A binder at this site had to cover exposed hydrocarbon side chains while also accommodating the charged groups and backbone atoms among them, which give up water at a cost. The target was a PAS domain-containing protein from Ferrovibrio, and the binder was a 91-residue minibinder that approached it with its N-terminal loop and its first and third helices. Every structure and outcome described here was computed rather than measured.

Target sequence: MKLDKPILQQLQAYWEVKRGDRPYPGREDIDPLELRFIIGHLILVDIELSPLRFRYRLFGTAIVQRQGFDMTGKYLDQHPWPELAAMAQQTYLEVIDSGKPALIRRRGLVNDGYVDHQSLILPLGHSRVEMLLSGVVFTPEAEQD

Starting binder: QDMLSPEYEDLLVRAERIAKDMRPGDEEAIDRLADIADELARRYIERHGASPEEGRKFAAAVIREILRFYALWFPGKPGEAEIEAIIRRMR

Folding the sequences together gives this model.
């Protein structure tokens, strides 16, 4: 599956630089000022253990505007769209297990528009994946070649 | 998205720098961010022919995004209480 959105390619390149030789960077290696180019398009998820739960720490406003709801402070298991939530959960578990980035890409109706949805999910942590940083882009269908 | 338009860049850079250094309960930073929010609203109104209410909603959304972005990355940064204080101080 091909990552073809420029701001997501830039986010992935930034993450690669910050991790260096490690499987992933720590949260403290990421400077939010350096991510201004993608502000509004980020999701940050805390991974809670015992039990395993995913809590949205940051849910960007461009995503809120497209989806029509704000998940900040809420859990993935409270997500109003069960198919998207199930896909996100499966992908989050894959990233935790592999320690490697993953891409969700789907085409479909999101709220009131048909879009090409891409989410790049990036692990952050030290001895284990502790957080997930995602870049999320919705492209209107009319702009696809 | 409107907040990334070049017209607001100077205000966004200023707000981001304040938010980066801000601690919980920093009244001076809250006042400075409210002033920036007021100017964001004024520019939005002028650019779009918007109502005062629409301008305030835009500016509040921008401030909320910036503070959430910086406050929620690290423990001990300002949070929702500071956002609400800034919004209350907007004209």
């Amino acid at each position: 599956m091909k990552l073809d959105k420029p701001i997501l390619q830039q986010l992935q390149a930034y993450w690669e630089v910050k991790r260096g030789d490690r499987p992933y960077p720590g949260r403290e290696d990421i400077d939010p000022l350096e991510l201004r180019f993608i502000i509004g398009h980020l999701i940050l998820v805390d991974i809670e253990l015992s039990p395993l739960r995913f809590r949205y720490r940051l849910f960007g406003t461009a995503i809120v505007q497209r989806q029509g709801f704000d998940m900040t402070g809420k859990y993935l298991d409270q997500h109003p769209w069960p198919e998207l939530a199930a896909m996100a959960q499966q992908t989050y578990l894959e990233v935790i297990d592999s320690g490697k980035p993953a891409l969700i890409r789907r085409r479909g109706l999101v709220n009131d528009g048909y879009v090409d949805h891409q989410s790049l999910i990036l692990p952050l942590g030290h001895s284990r994946v502790e957080m997930l940083l995602s870049g999320v882009v919705f492209t209107p269908e009319a702009e696809q070649d | 998205q409107d907040m990334l338009s070049p017209e607001y860049e100077d205000l966004l850079v200023r707000a981001e720098r304040i938010a980066k250094d801000m601690r919980p309960g920093d009244e001076e930073a809250i006042d400075r961010l409210a002033d920036i929010a007021d100017e964001l609203a004024r520019r939005y109104i002028e650019r779009h022919g918007a109502s005062p209410e629409e301008g305030r909603k835009f500016a509040a959304a921008v401030i909320r995004e910036i503070l959430r972005f910086y406050a929620l990355w690290f423990p001990g940064k300002p949070g929702e209480a500071e956002i609400e204080a800034i919004i209350r101080r907007m004209r």

Each trial made substitutions in the incumbent, the best binder so far, and these were carried forward only when the variant took its place.

Trial 1 put methionine in place of Trp73 and asparagine in place of Phe74, and scored level with the starting design. At the end of helix 3, Met73 still lay against target Ile30, Pro32 and Leu44, losing Leu133 but adding a backbone hydrogen bond to target Arg27. Asn74 gave up the packing on target Pro32. Apparently neither ring was indispensable.

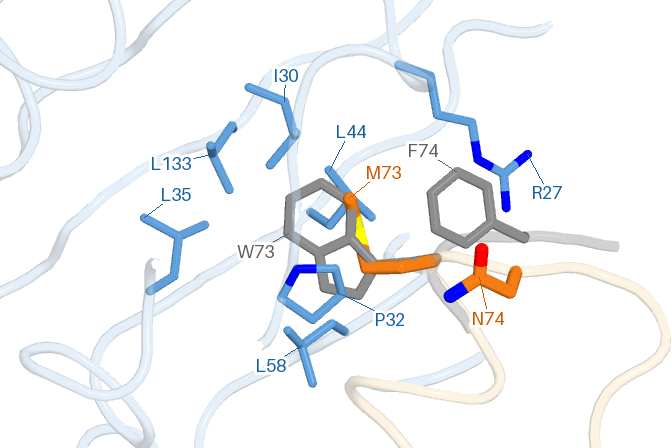
Methionine in place of Trp73 and asparagine in place of Phe74 near target Arg27, Ile30 and Pro32, with old side chains gray, new ones orange and target residues blue. Each close-up shows one of several predicted models, with close polar atoms joined by dashes; the text follows the consensus of the predictions, so the two can differ.

In trial 2, aspartate in place of Glu65 was predicted to bind far better, and the variant became the incumbent. This helix 3 carboxylate kept its hydrogen bonds to the side chain and backbone of target Thr61, and now packed against target Gly40 instead of bonding to its backbone. Being one methylene shorter, it probably let the helix settle closer, as a new contact between binder Ala61 and target Thr61 suggested.

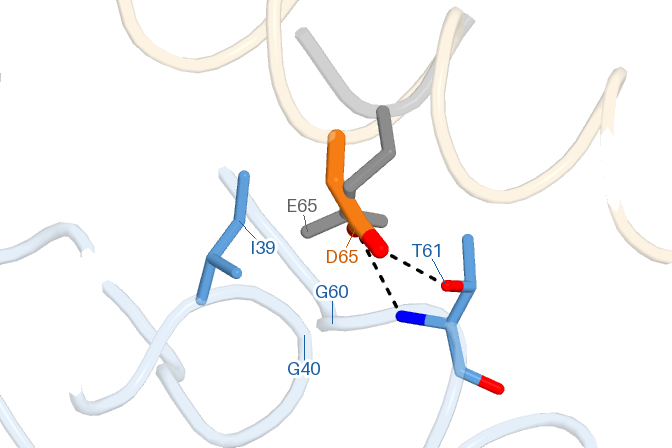
Aspartate in place of Glu65, beside target Ile39, Gly40 and Thr61.

Trial 3, with isoleucine in place of Tyr70 and leucine in place of Trp73, was inferior by the score. Ile70 held target Pro32 but no longer reached Leu33. Leu73 lost target Leu44 and, having no side-chain donor, the hydrogen bonds to the backbone of target Arg27 and Ile30. Either substitution could have been responsible.

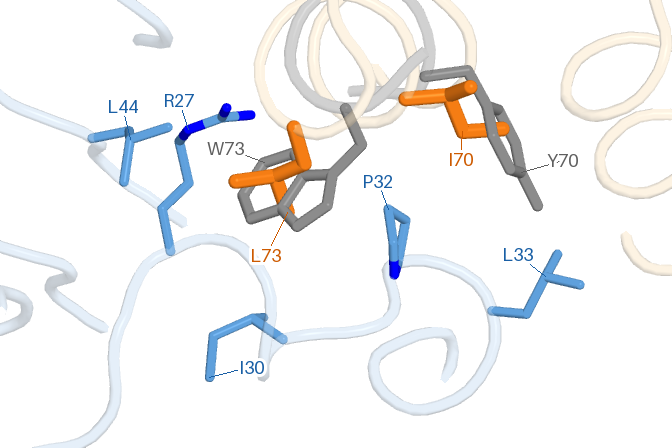
Isoleucine in place of Tyr70 and leucine in place of Trp73, with target Ile30, Pro32 and Leu33.

Leucine in place of Arg64 and lysine in place of Arg68, in trial 4, were expected to reduce affinity greatly. On helix 3, Arg64 had only grazed target Thr61, whereas Arg68 had formed a salt bridge with target Asp70 and rested on Thr72. The variant could not be placed reliably on the target, so its contacts offered no explanation.

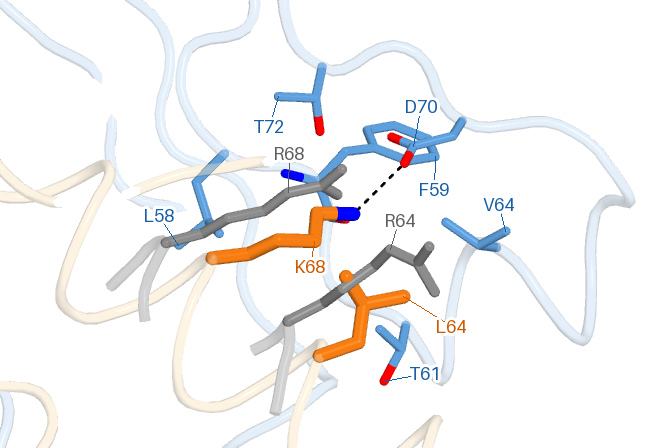
Leucine in place of Arg64 and lysine in place of Arg68, with target Thr61, Asp70 and Thr72.

Trial 5 tested alanine in place of Leu72 and left the score about unchanged, so the incumbent stayed. Alanine preserved both the packing on target Arg57 and the backbone hydrogen bond to target Arg27. The rest of the leucine side chain seemed to contribute little.

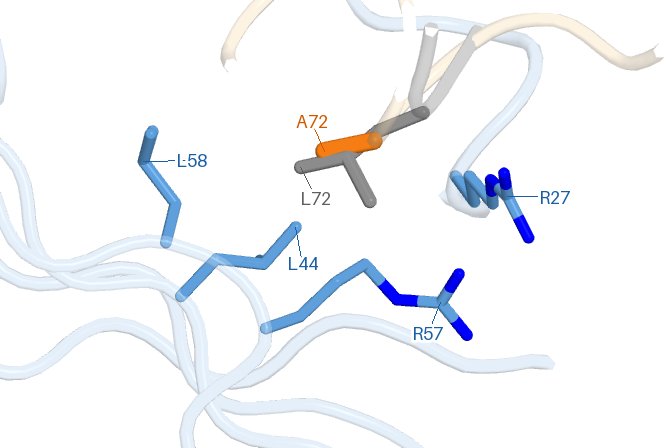
Alanine in place of Leu72, near target Arg27 and Arg57.

With aspartate in place of Glu16 and arginine in place of Phe74, trial 6 scored below the incumbent. On helix 1, Asp16 kept the salt bridge to target Arg36 but stopped packing against it. Arg74 found no lasting partner, where phenylalanine had covered target Pro32. Reduced packing at either position was a plausible cause.

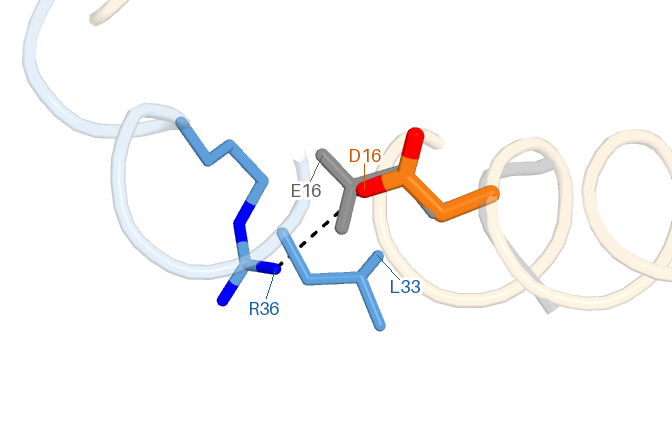
Aspartate in place of Glu16, beside target Leu33 and Arg36.

Trial 7 combined glutamate in place of Leu12 with valine in place of Ile66, and was predicted to bind much worse. Leu12, on helix 1, had leaned on target Arg36, which glutamate hardly reached despite its complementary charge. Position 66 only brushed target Ile39 before and after. Binder Met3 and Arg68 also lost packing, perhaps because the binder's own helices had shifted.

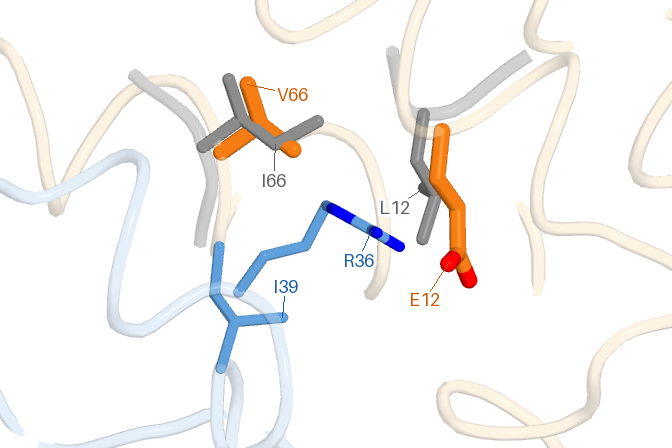
Glutamate in place of Leu12 and valine in place of Ile66, with target Arg36 and Ile39.

Glutamate in place of Ala61 and serine in place of Arg68 made trial 8 far inferior by the score. Position 61 still met target Thr61, but serine, short and neutral, lost the salt bridge to target Asp70 and the contact with Thr72. That loss was the more visible explanation, although the added carboxylate could also have hurt.

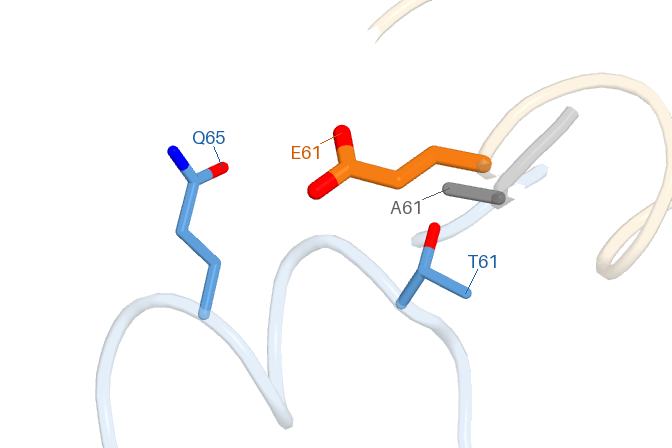
Glutamate in place of Ala61, near target Thr61 and Gln65.

In trial 9, asparagine in place of Leu4 was expected to reduce affinity. The binder's N-terminal loop exchanged packing on target Ile38 for hydrogen bonds to the backbone of target Phe37 and Ile39. An amide must shed water to make such bonds, and in this setting they may not have repaid the cost.

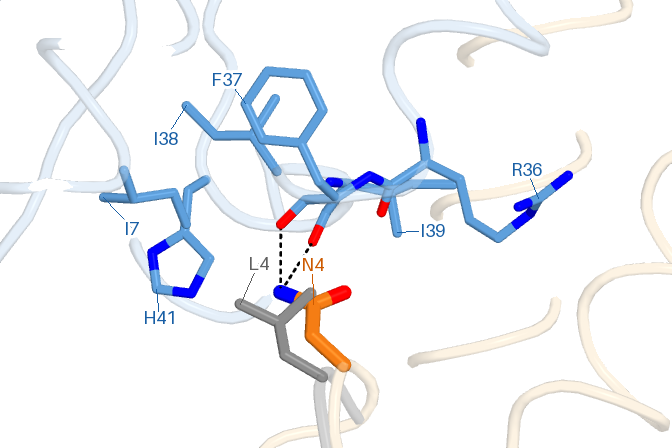
Asparagine in place of Leu4, beside target Phe37, Ile38 and Ile39.

Trial 10 introduced leucine in place of Glu16 and alanine in place of Leu72; it scored above the incumbent, and both were kept. Leu16 lay against target Leu33 and Arg36 without the former salt bridge, while binder Glu9 now paired with that arginine. Ala72 added a backbone hydrogen bond to target Arg57. Since alanine alone had been neutral, the gain probably depended on Leu16, whose hydrocarbon suited the neighboring leucine and the arginine's nonpolar stem.

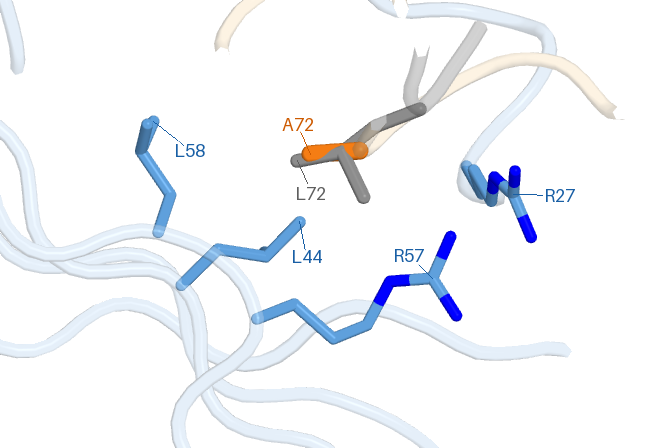
Alanine in place of Leu72, with target Arg27, Leu44 and Arg57.

Tyrosine in place of Trp73, in trial 11, was predicted to bind about equally well and was not adopted. It lost the hydrogen bonds to target Arg27, but retained the surrounding packing and also reached target Leu124 and Met131. Broader nonpolar contact may have balanced the polar loss.

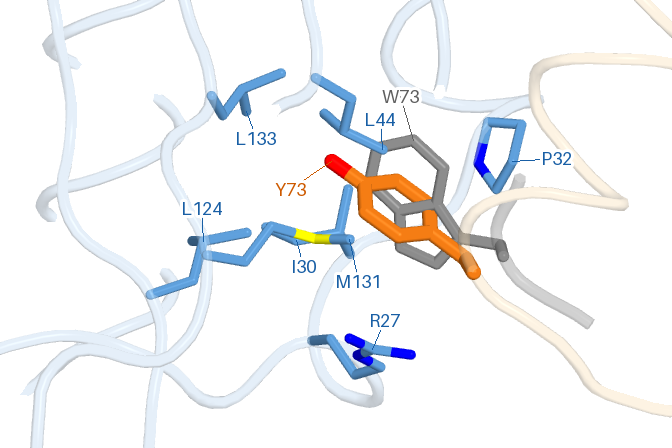
Tyrosine in place of Trp73, among target Ile30, Pro32, Leu44, Leu124 and Met131.

Trial 12 put glutamate in place of Leu4, with no appreciable change in score. Leucine had touched target Phe37, Ile38, Ile39 and His41, whereas glutamate made no persistent contact. New packing from helix 1, with binder Leu12 on target Arg36 and binder Val13 on target Leu33, may have compensated.

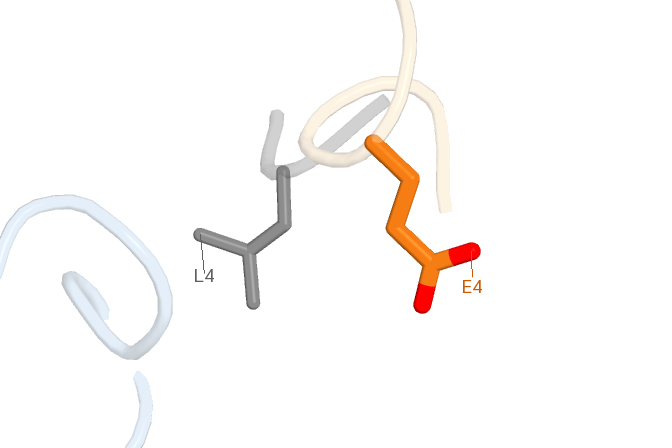
Glutamate in place of Leu4, with the old binder overlaid on the new pose and no target residue near enough to draw.

Proline in place of Leu12 and valine in place of Arg68 left trial 13 below the incumbent in score. Val68 reached target Leu58 but could not pair with Asp70, and binder Asp65 lost its packing on target Ile39 and Gly40. Pro12 made no stable contact and, lacking a backbone NH, might also have disturbed helix 1.

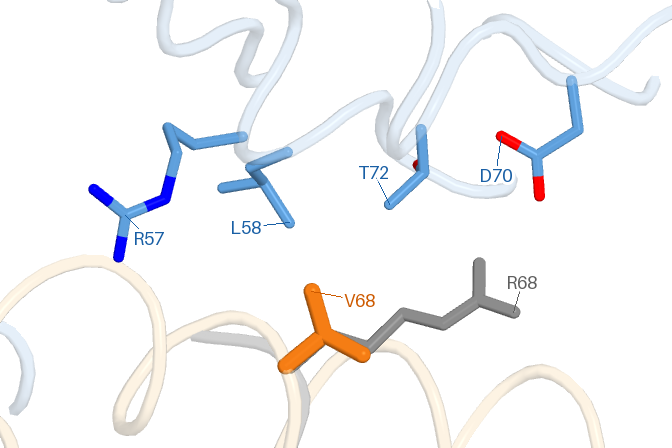
Valine in place of Arg68, near target Leu58, Asp70 and Thr72.

Trial 14 paired asparagine in place of Leu4 with leucine in place of Phe69; superior by the score, it became the incumbent. Asn4 hydrogen-bonded to the backbone of target Arg36 and Ile39 while packing on Phe37 and Ile38. On helix 3, Leu69 kept target Pro32 but released Leu35, Leu42 and Leu58. Asparagine alone had scored worse in an earlier incumbent, where it lacked this packing, so its value may have depended on context. Neither substitution could be credited separately.

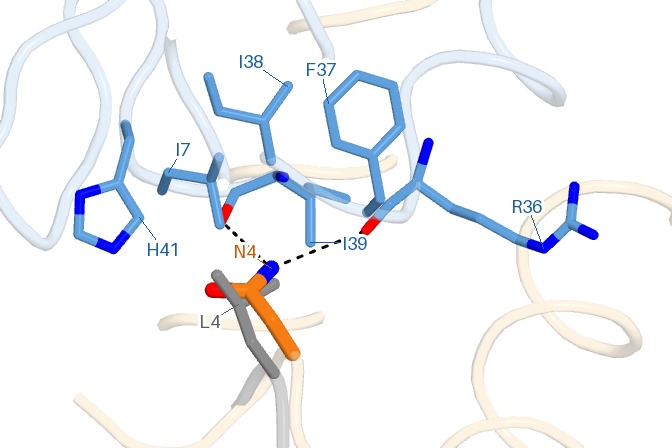
Asparagine in place of Leu4, alongside target Arg36, Phe37, Ile38 and Ile39.

In trial 15, valine in place of Met3 and aspartate in place of Glu9 were expected to leave affinity much the same. Val3 largely withdrew from target Ile39, while Asp9 maintained the salt bridge to target Arg36. That pairing apparently tolerated a shorter acid, but neither substitution was retained.

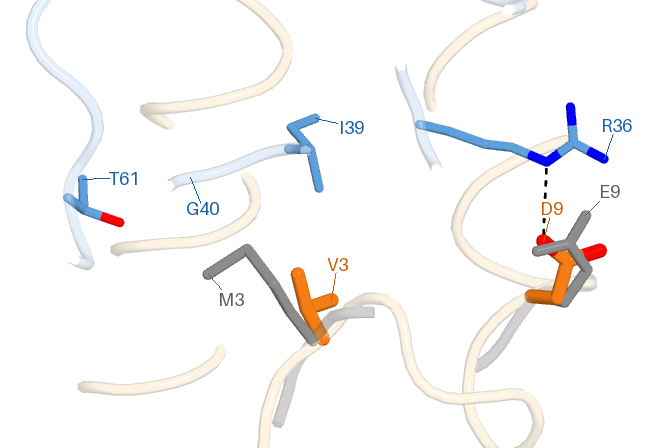
Valine in place of Met3 and aspartate in place of Glu9, with target Arg36 and Ile39.

Trial 16, tryptophan in place of Ile66, scored far below the incumbent. Both residues contacted target Ile39, but binder Asn4, Val13 and Leu16 all lost interactions with target Arg36. The bulky indole on helix 3 probably displaced the neighboring loop and helix 1.

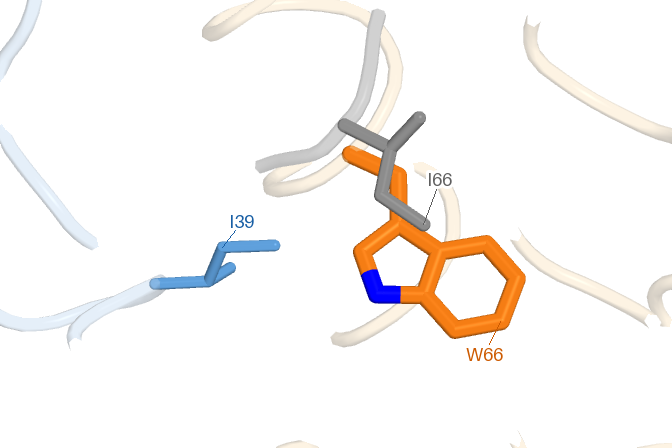
Tryptophan in place of Ile66, beside target Ile39.

Tyrosine in place of Asn4 and glutamine in place of Trp73 scored on a par with the incumbent in trial 17. Tyr4 traded the bonds to the target backbone for packing on target Ile7 and His41, while keeping Phe37. Gln73 touched less of the hydrophobic patch, but its amide bonded to the backbone of target Arg27 and Ile30, possibly standing in for the indole NH.

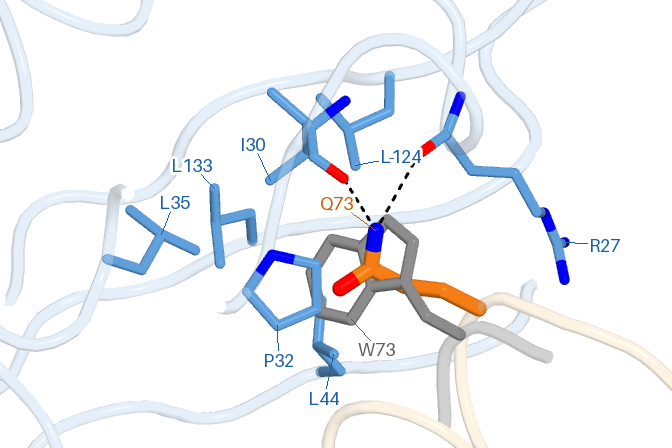
Glutamine in place of Trp73, near target Arg27, Ile30 and Pro32.

Trial 18 used aspartate in place of Ala72 and phenylalanine in place of Trp73, and was predicted to bind far worse. Asp72 gained a salt bridge to target Arg57 but also brought its charge against target Leu44, where dehydration may have been costly. Phe73 lost target Pro32 and Leu133, along with the hydrogen bond to target Arg27. The two effects could not be separated.

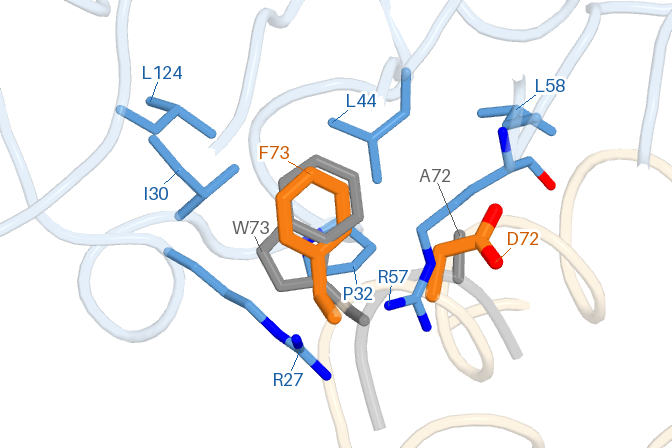
Aspartate in place of Ala72 and phenylalanine in place of Trp73, with target Arg27, Leu44 and Arg57.

In trial 19, proline in place of Asp65 was expected to reduce affinity sharply. Proline still touched target Ile39 and Thr61, but the hydrogen bonds to that threonine and the contact with target Gly40 disappeared. Distortion of helix 3 may have compounded the loss of the carboxylate.

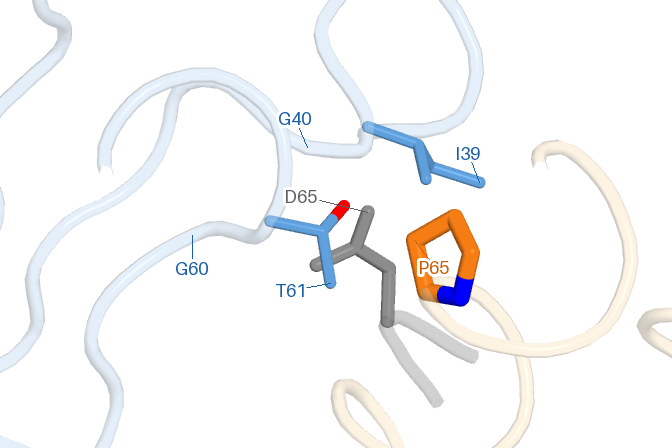
Proline in place of Asp65, beside target Ile39, Gly40 and Thr61.

The best design overall was that of trial 14, which was predicted to bind far better than the start and had a confidently modelled interface. It carried asparagine in place of Leu4, leucine in place of Glu16, aspartate in place of Glu65, leucine in place of Phe69 and alanine in place of Leu72.

Final binder: QDMNSPEYEDLLVRALRIAKDMRPGDEEAIDRLADIADELARRYIERHGASPEEGRKFAAAVIRDILRLYAAWFPGKPGEAEIEAIIRRMR

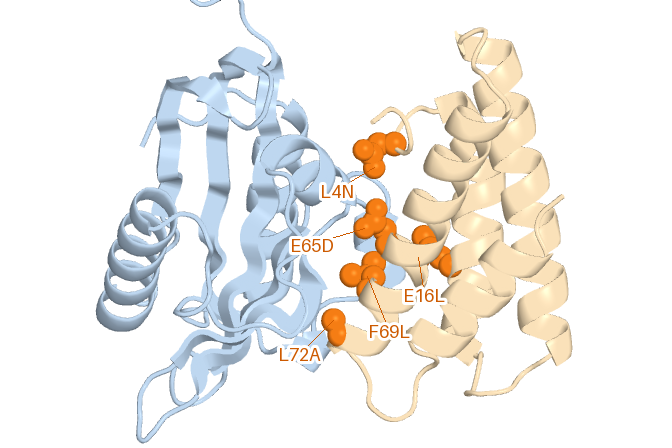
The final complex, with the target pale blue, the binder pale orange and side chains that differ from the start as orange spheres.

The predictions favored a binder anchored through helix 3. The clearest preference was for a short carboxylate at position 65, hydrogen-bonded to target Thr61. Arginine at 68, facing target Asp70, also appeared important, since every variant lacking it scored lower, though each carried a second substitution. Leu69 and Tyr70 covered target Pro32, and alanine sufficed at 72. At 73, tryptophan, tyrosine, methionine and glutamine all appeared in variants that held their score, whereas leucine and phenylalanine appeared only in inferior pairs.

On helix 1, the predictions favored leucine at 16 against target Leu33 and Arg36, with an acid at 9 to pair with the arginine. The N-terminal loop was more permissive, and its preference at 4 depended on context. They argued against proline at 65 and great bulk at 66, where isoleucine served well, and less directly against replacing Leu12 with glutamate or proline or setting a charge at 72 beside target Leu44.